# Editing a nanobody against a bacterial DUF5659 protein

The target is a bacterial DUF5659 domain-containing protein, possibly a single domain of it, and the binder is a nanobody. Every structure here is computed, as is every verdict on binding; nothing is measured.

Target: MENGDVGGKDIYRTKDLSEAAALTAKGAKLLRLEQEQNFYWFVFADKNSCEHSSNAYWAGELQVDAKEYATSIKTLKDRLFARR

Starting design: QVQLQESGGGLVQAGGSLRLSCAASGRTSSIKSVGWFRQAPGKEREFVAAISWSGDSTKYVDSVKGRFTISRDNSKNTVYLEMNSLKPEDTAVYYCGADLFFDEAIDIEQFYDYWGQGTQVTVSS

Here is the predicted structure of the unmutated complex.
Amino acid sequence: MENGDVGGKDIYRTKDLSEAAALTAKGAKLLRLEQEQNFYWFVFADKNSCEHSSNAYWAGELQVDAKEYATSIKTLKDRLFARR
Amino acid sequence: QVQLQESGGGLVQAGGSLRLSCAASGRTSSIKSVGWFRQAPGKEREFVAAISWSGDSTKYVDSVKGRFTISRDNSKNTVYLEMNSLKPEDTAVYYCGADLFFDEAIDIEQFYDYWGQGTQVTVSS
Repeated sequence: MENGDVGGKDIYRTKDLSEAAALTAKGAKLLRLEQEQNFYWFVFADKNSCEHSSNAYWAGELQVDAKEYATSIKTLKDRLFARR
Repeated sequence: QVQLQESGGGLVQAGGSLRLSCAASGRTSSIKSVGWFRQAPGKEREFVAAISWSGDSTKYVDSVKGRFTISRDNSKNTVYLEMNSLKPEDTAVYYCGADLFFDEAIDIEQFYDYWGQGTQVTVSS
């Protein structure tokens, strides 16, 4: 119904690398990293889509391509490293 | 798969010294760096020190510089944290973590894939 009609604050964030990699592997758009003292928030677009995938991930029900997931882990770590 | 085991914690008086060990087992050839973090009750996990597996890169949080030394023993797959001039504020559970991607000392906890169970360090006045 109102898919995509939420304003520019339609974001989902997590600090869990494994969850973030799963979201990335499902095609979620990483918008930015937000720095805290010793960790970063992974900030994704499309809160509703990310919440759906996140719920499935934590329920042990999210299916992703294994190679895409492994690649996503590396990609996110490369992004973190580049910010240092 | 990598397993890490911390040891060497204990109770010590302020001004004392302890040496922590982080012994790695399993696929240790995959390790690129090791970091020490600590967590006091009610606080977030805090970076302490890290060392690259090559030994060319080290990093310390400012509050421990000059007091703590991180080192690595290649022959034993073990990283040490030598802690001198200990203060009550150093009291925490100390954890070591292993990073399998970057041969560089890193102060961001999300880089570390494997973690030990932790060892308690208590510094009394």

Residues are numbered sequentially along each chain, without an antibody numbering scheme.

The starting binder sits mainly through its CDR3 loop. Its Phe101, Phe102, Glu104 and Phe111 lie against a helical stretch of the target bearing Lys74, Lys77, Leu80 and Phe81, and its Asp113 forms a salt bridge with Lys77. Binder residues 107 to 110 run alongside the target's Asn38, Phe39 and Tyr40. Each step edits the binder and is compared with the baseline, the best design so far.

## Step 1: Ile108 to Glu

With Ile108 changed to Glu in CDR3, predicted affinity falls below the baseline. The isoleucine rests against the target's Asn38 and Tyr40, whereas the variant cannot be placed reliably. A charge may be a poor substitute for that nonpolar packing. The edit is dropped.

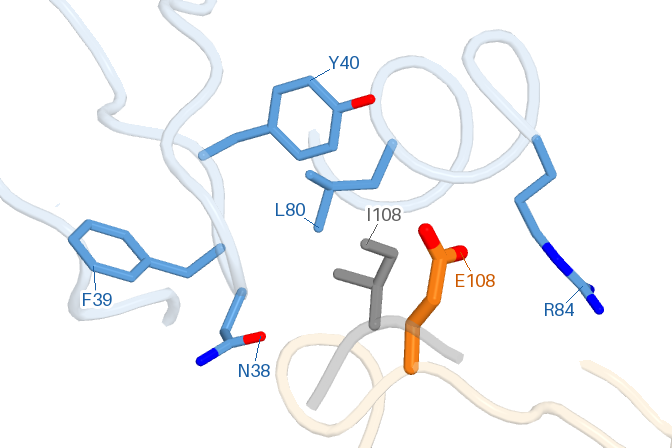
Ile108 to Glu near the target's Asn38, Tyr40 and Arg84, with the old side chain gray, the new one orange and target residues blue. Dashes in these pictures mark polar contacts in a single prediction; the text counts only contacts that most of the models share.

## Step 2: Asp107 to Gly

Changing Asp107 to Gly in CDR3 enhances predicted binding. A backbone hydrogen bond to the target's Asn38 fades to a graze, but the binder's Glu104, Ile106 and Ile108 gain packing on the target's Arg84, Phe81 and Phe39, respectively. The loop may settle more snugly without the aspartate. This becomes the baseline.

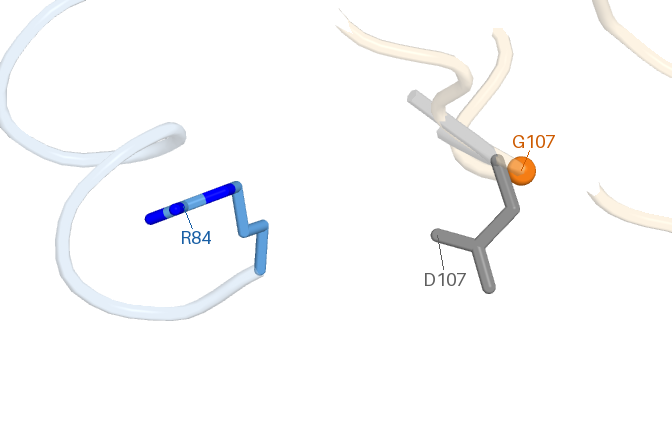
Asp107 to Gly, with the target's Arg84.

## Step 3: Gly107 to Glu and Phe111 to Leu

Bearing Gly107 to Glu and Phe111 to Leu, the binder is predicted to bind more strongly. Leu111 keeps the phenylalanine's hydrophobic contacts with the target's Leu80 and Phe81 and adds Lys77, while Glu107 only brushes Asn38 and Arg84. Nearby, the binder's Ile108 trades the target's Asn38 and Phe39 for Arg84. Neither edit can be credited alone, and both carry forward.

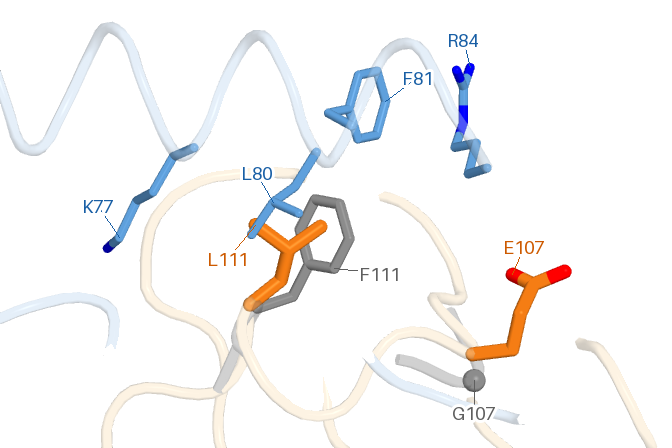
Gly107 to Glu and Phe111 to Leu, with the target's Lys77, Leu80, Phe81 and Arg84.

## Step 4: Glu109 to Asp

When Glu109 becomes Asp in CDR3, the modelled complex is weaker. The backbone hydrogen bond with the target's Asn38 survives, but packing on Phe39 is lost, probably because Asp is a carbon shorter. A new salt bridge from the binder's framework Glu44 to the target's Lys15 does not appear to compensate. Glu109 stays.

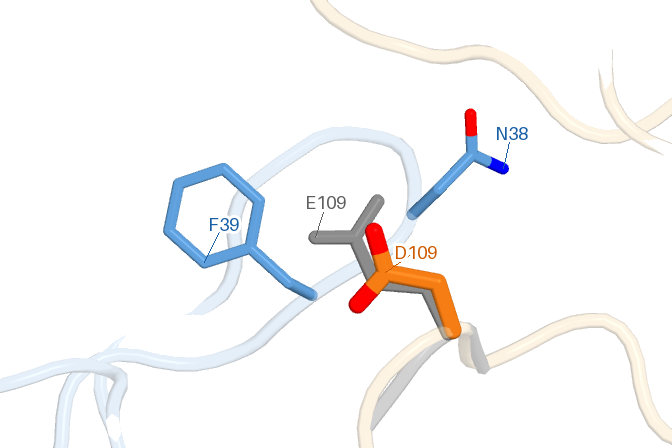
Glu109 to Asp, with the target's Asn38 and Phe39.

## Step 5: Leu111 to Val

Leu111 to Val is expected to come out behind the baseline. Leucine spans the target's Lys77, Leu80 and Phe81, while valine reaches only Leu80. Being hydrophobic seems insufficient here without the length to cover the patch. Leu111 stays.

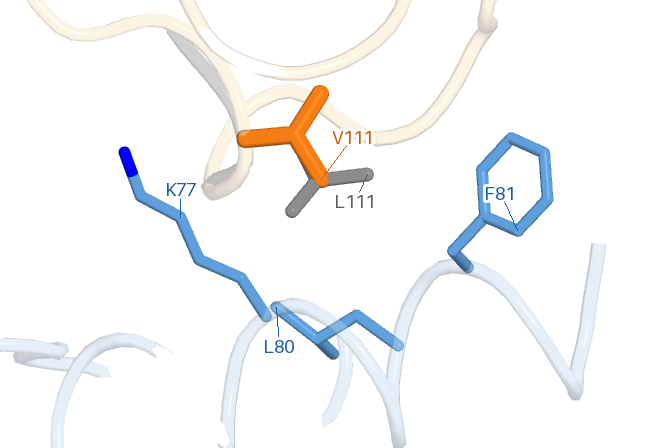
Leu111 to Val, with the target's Lys77, Leu80 and Phe81.

## Step 6: Phe102 to Leu

Against the baseline, Phe102 to Leu in CDR3 is far weaker in the prediction. Leucine keeps the ring's contact with the target's Phe81 but loses Lys77, and the binder's Glu104 also leaves Phe81. Yet the binder gains salt bridges to the target's Lys15, so the contacts do not readily explain so large a fall. The edit is dropped.

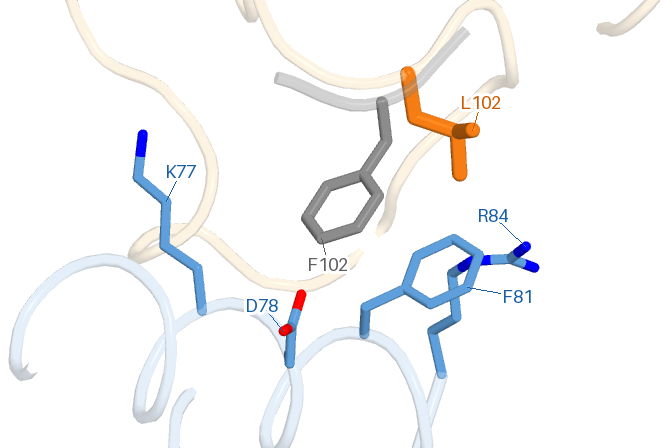
Phe102 to Leu, with the target's Lys77, Asp78 and Phe81.

## Step 7: Ile108 to Pro

With Ile108 changed to Pro, predicted affinity is lowered. Isoleucine lies against the target's Tyr40 and Arg84, but proline merely skims Asn38 and Tyr40. Its compact ring probably lacks the reach and may constrain the loop. Ile108 stays.

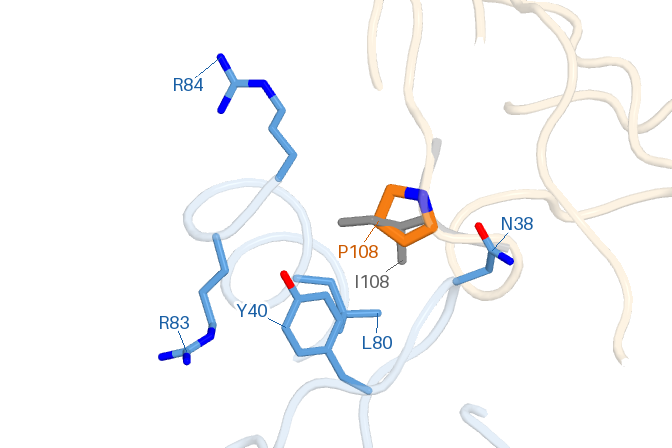
Ile108 to Pro, with the target's Asn38, Tyr40 and Arg84.

## Step 8: Phe102 to Trp

Changing Phe102 to Trp has about no net effect on predicted binding. Both rings contact the target's Lys77 and Phe81, suggesting room for a larger aromatic group but little reward for it. The baseline keeps Phe102.

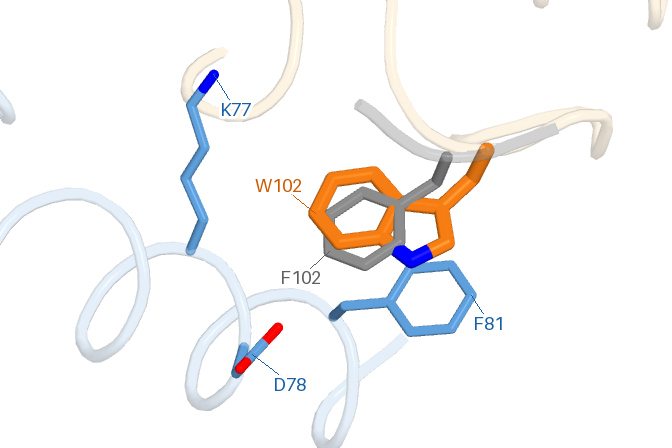
Phe102 to Trp, with the target's Lys77, Asp78 and Phe81.

## Step 9: Ile108 to Tyr

Bearing Ile108 to Tyr, the binder is predicted to bind far less strongly. Tyrosine keeps the target's Tyr40 and Arg84 and adds Asn38 and Leu80. However, the binder's framework Phe47 and its Glu109 lose their backbone hydrogen bonds to Asn38, and Glu109 leaves Phe39. The bulky ring may pry this edge of the interface apart. The edit is dropped.

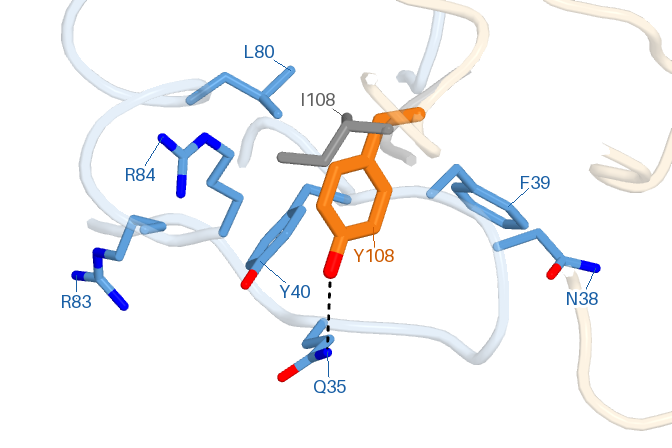
Ile108 to Tyr, with the target's Asn38, Phe39, Tyr40, Leu80 and Arg84.

## Step 10: Phe101 to Tyr

When Phe101 becomes Tyr in CDR3, the modelled complex is about as tight as before. Either ring lies against the target's Lys74 and Lys77, whose long side chains offer nonpolar surface. The added hydroxyl seems to contribute little. Phe101 stays.

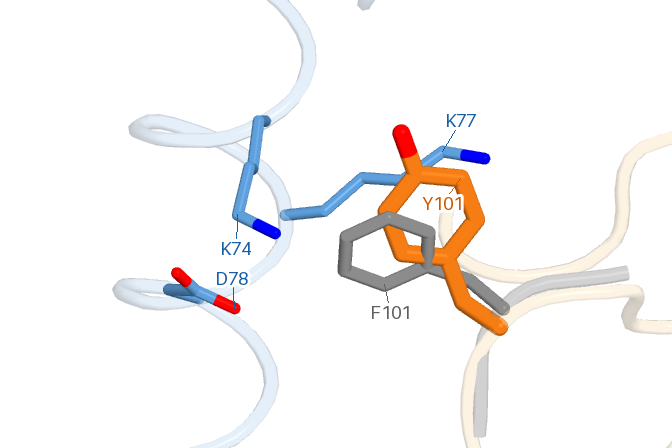
Phe101 to Tyr, with the target's Lys74, Lys77 and Asp78.

## Step 11: Phe102 to Ile

Phe102 to Ile should, by the computation, fall behind the baseline. Like leucine, isoleucine retains the target's Phe81 and loses Lys77, while the binder's Phe101 picks up Asp78 and Phe81. Branched aliphatic side chains may fit this spot poorly. The edit is dropped.

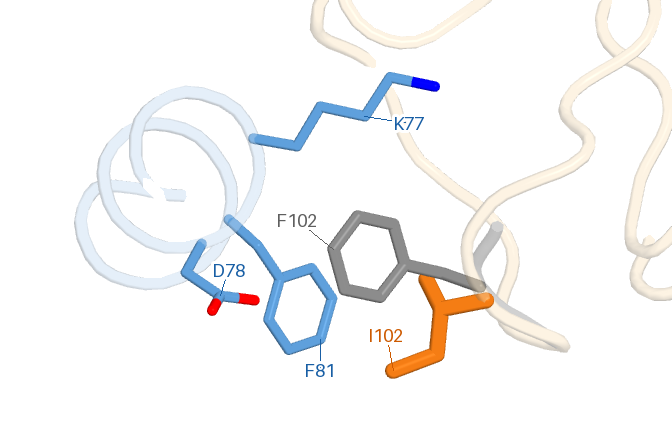
Phe102 to Ile, with the target's Lys77, Asp78 and Phe81.

## Step 12: Gln110 to Arg and Asp113 to Trp

Against the baseline, Gln110 to Arg with Asp113 to Trp gives far weaker predicted binding. In the baseline, Gln110 hydrogen-bonds to the target's backbone at Lys15 and Tyr40 and packs against Phe39, Tyr40 and Leu80, while Asp113 pairs with Lys77. The variant has no dependable placement. Arginine may not fit the glutamine's niche, and tryptophan cannot form a salt bridge, but their effects cannot be separated. Neither is kept.

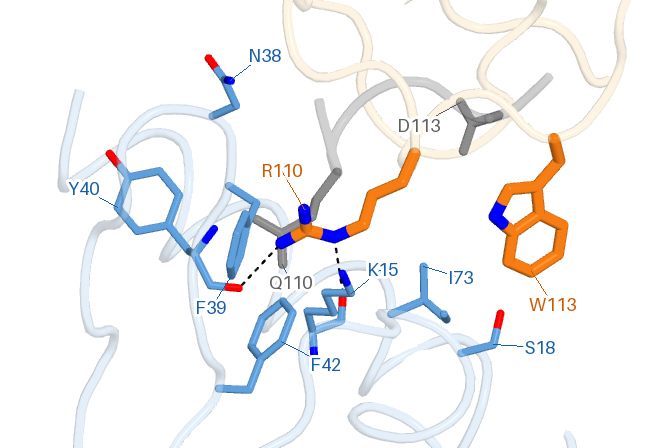
Gln110 to Arg and Asp113 to Trp, with the target's Lys15, Phe39 and Tyr40.

## Step 13: Phe102 to Ser

With Phe102 changed to Ser, predicted affinity is about unchanged. Serine keeps the target's Phe81 and loses Lys77, as leucine and isoleucine do, so that loss alone cannot explain their results. The binder's Phe101 spreads onto Asp78 and Phe81, as in step 11, and its Glu107 gains a backbone hydrogen bond to Asn38, which may compensate. Phe102 stays.

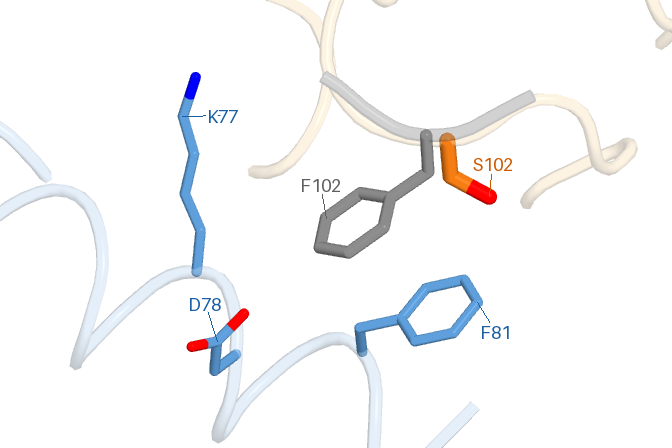
Phe102 to Ser, with the target's Lys77, Asp78 and Phe81.

## Step 14: Asp99 to Asn

Changing Asp99 to Asn in CDR3 improves predicted binding. Neither side chain touches the target consistently, and the only contact change is that the binder's Gln110 leaves the target's Leu80. The contacts do not explain the gain, though removing a charge might influence the loop indirectly. This becomes the baseline.

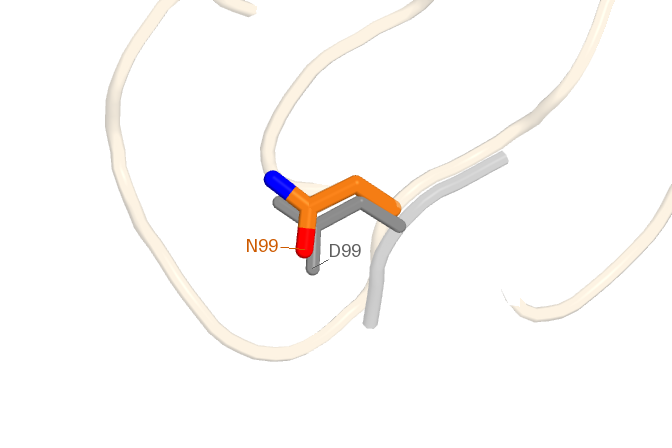
Asp99 to Asn, with no target residue close enough to draw.

## Step 15: Phe101 to Leu and Leu111 to Arg

Bearing Phe101 to Leu and Leu111 to Arg, the binder is expected to bind far less strongly. No trustworthy arrangement emerges to replace Phe101's packing on the target's Lys74 and Lys77 or Leu111's on Lys77, Leu80 and Phe81. Arginine plausibly suits a hydrophobic patch bordered by positive charges poorly, but either edit could be responsible. Both are dropped.

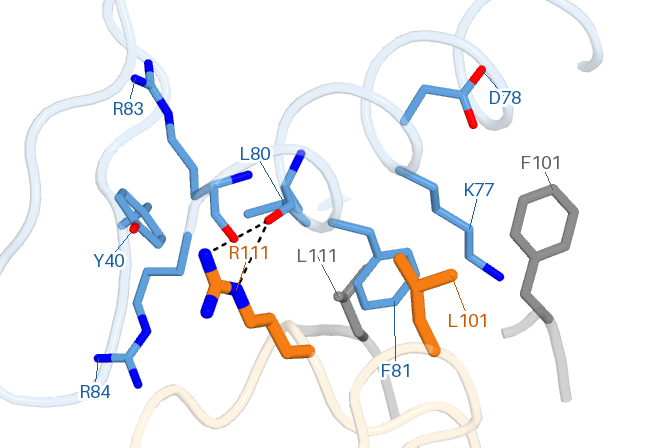
Phe101 to Leu and Leu111 to Arg, with the target's Lys77, Leu80 and Phe81.

## Step 16: Leu111 to Gly

When Leu111 becomes Gly, the modelled complex is far weaker. Contact with the target's Lys77, Leu80 and Phe81 shrinks to a graze of Phe81. The binder's Phe102 also loses Lys77, and its Glu104 loses both Phe81 and a salt bridge to Arg84. Leucine appears to help seat the surrounding loop, and it stays.

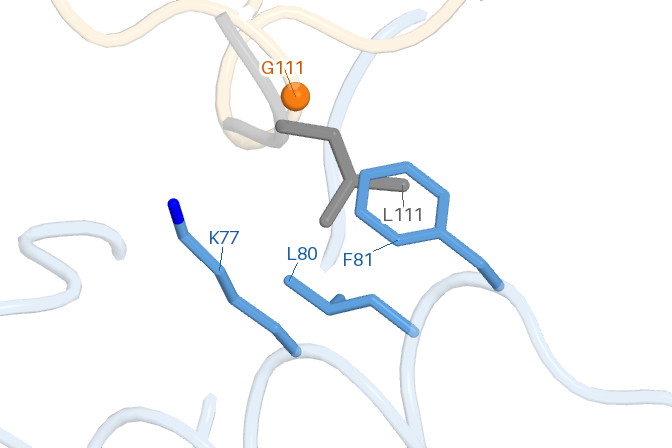
Leu111 to Gly, with the target's Lys77, Leu80 and Phe81.

## Step 17: Asp56 to Gly

Asp56 to Gly in CDR2 is predicted to come out about level with the baseline. Neither residue makes lasting contact with the target, which probably explains the indifference, although the binder's Glu104 and Ile108 gain packing on the target's Arg84 and Leu80, respectively. Asp56 stays.

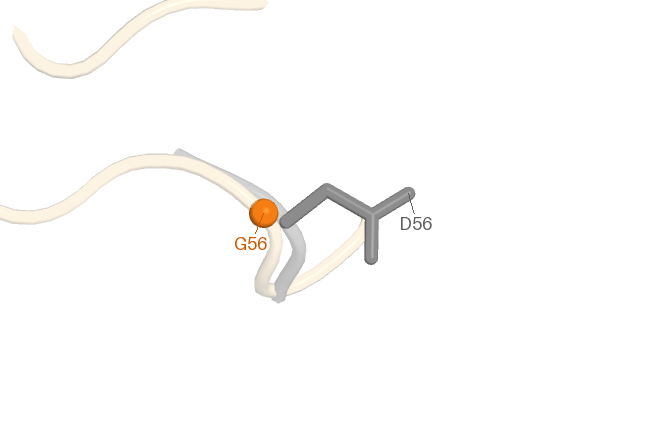
Asp56 to Gly, with no target residue close enough to draw.

## The final design

The best design comes from step 14 and differs from the start by Asp99 to Asn, Asp107 to Glu and Phe111 to Leu. It is predicted to bind far better than the starting design, with a confidently modelled interface.

Final design: QVQLQESGGGLVQAGGSLRLSCAASGRTSSIKSVGWFRQAPGKEREFVAAISWSGDSTKYVDSVKGRFTISRDNSKNTVYLEMNSLKPEDTAVYYCGANLFFDEAIEIEQLYDYWGQGTQVTVSS

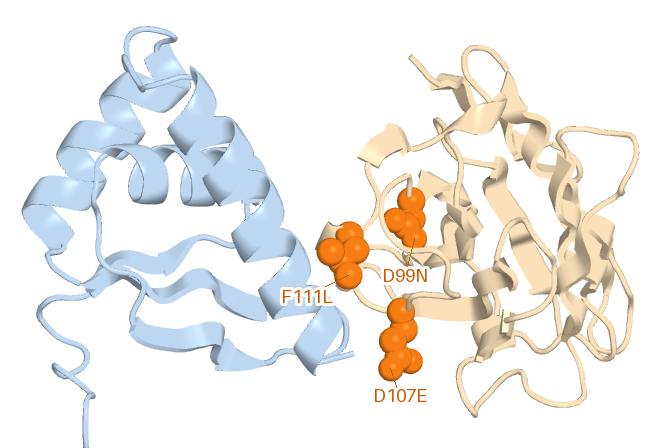
The whole final complex, with the target pale blue, the binder pale orange and side chains that differ from the start as orange spheres.

## What this target wants

Against the target's Lys77, Leu80 and Phe81, the predictions favor a hydrophobic side chain with enough reach at binder position 111: Leu over Val and, by a wide margin, over Gly. Beside it, Phe or Tyr at 101 covers the target's Lys74 and Lys77. Position 102 accepts Phe, Trp or even Ser, but Leu and Ile are best avoided.

Along the target's Asn38 to Tyr40, the predictions favor Ile at binder position 108 over charged Glu, rigid Pro or bulky Tyr. They prefer Glu to the shorter Asp at 109, and disfavor the variant that loses the backbone hydrogen bonds to Asn38. The binder's hydrogen-bonding Gln110 and salt-bridging Asp113 look worth keeping, although they were only replaced together. The paired edits placing Arg at 110 or 111 both fare badly.

Away from the main contacts, the predictions favor moving on from Asp at 107 and prefer Asn to Asp at 99, while Asp and Gly serve about equally at 56.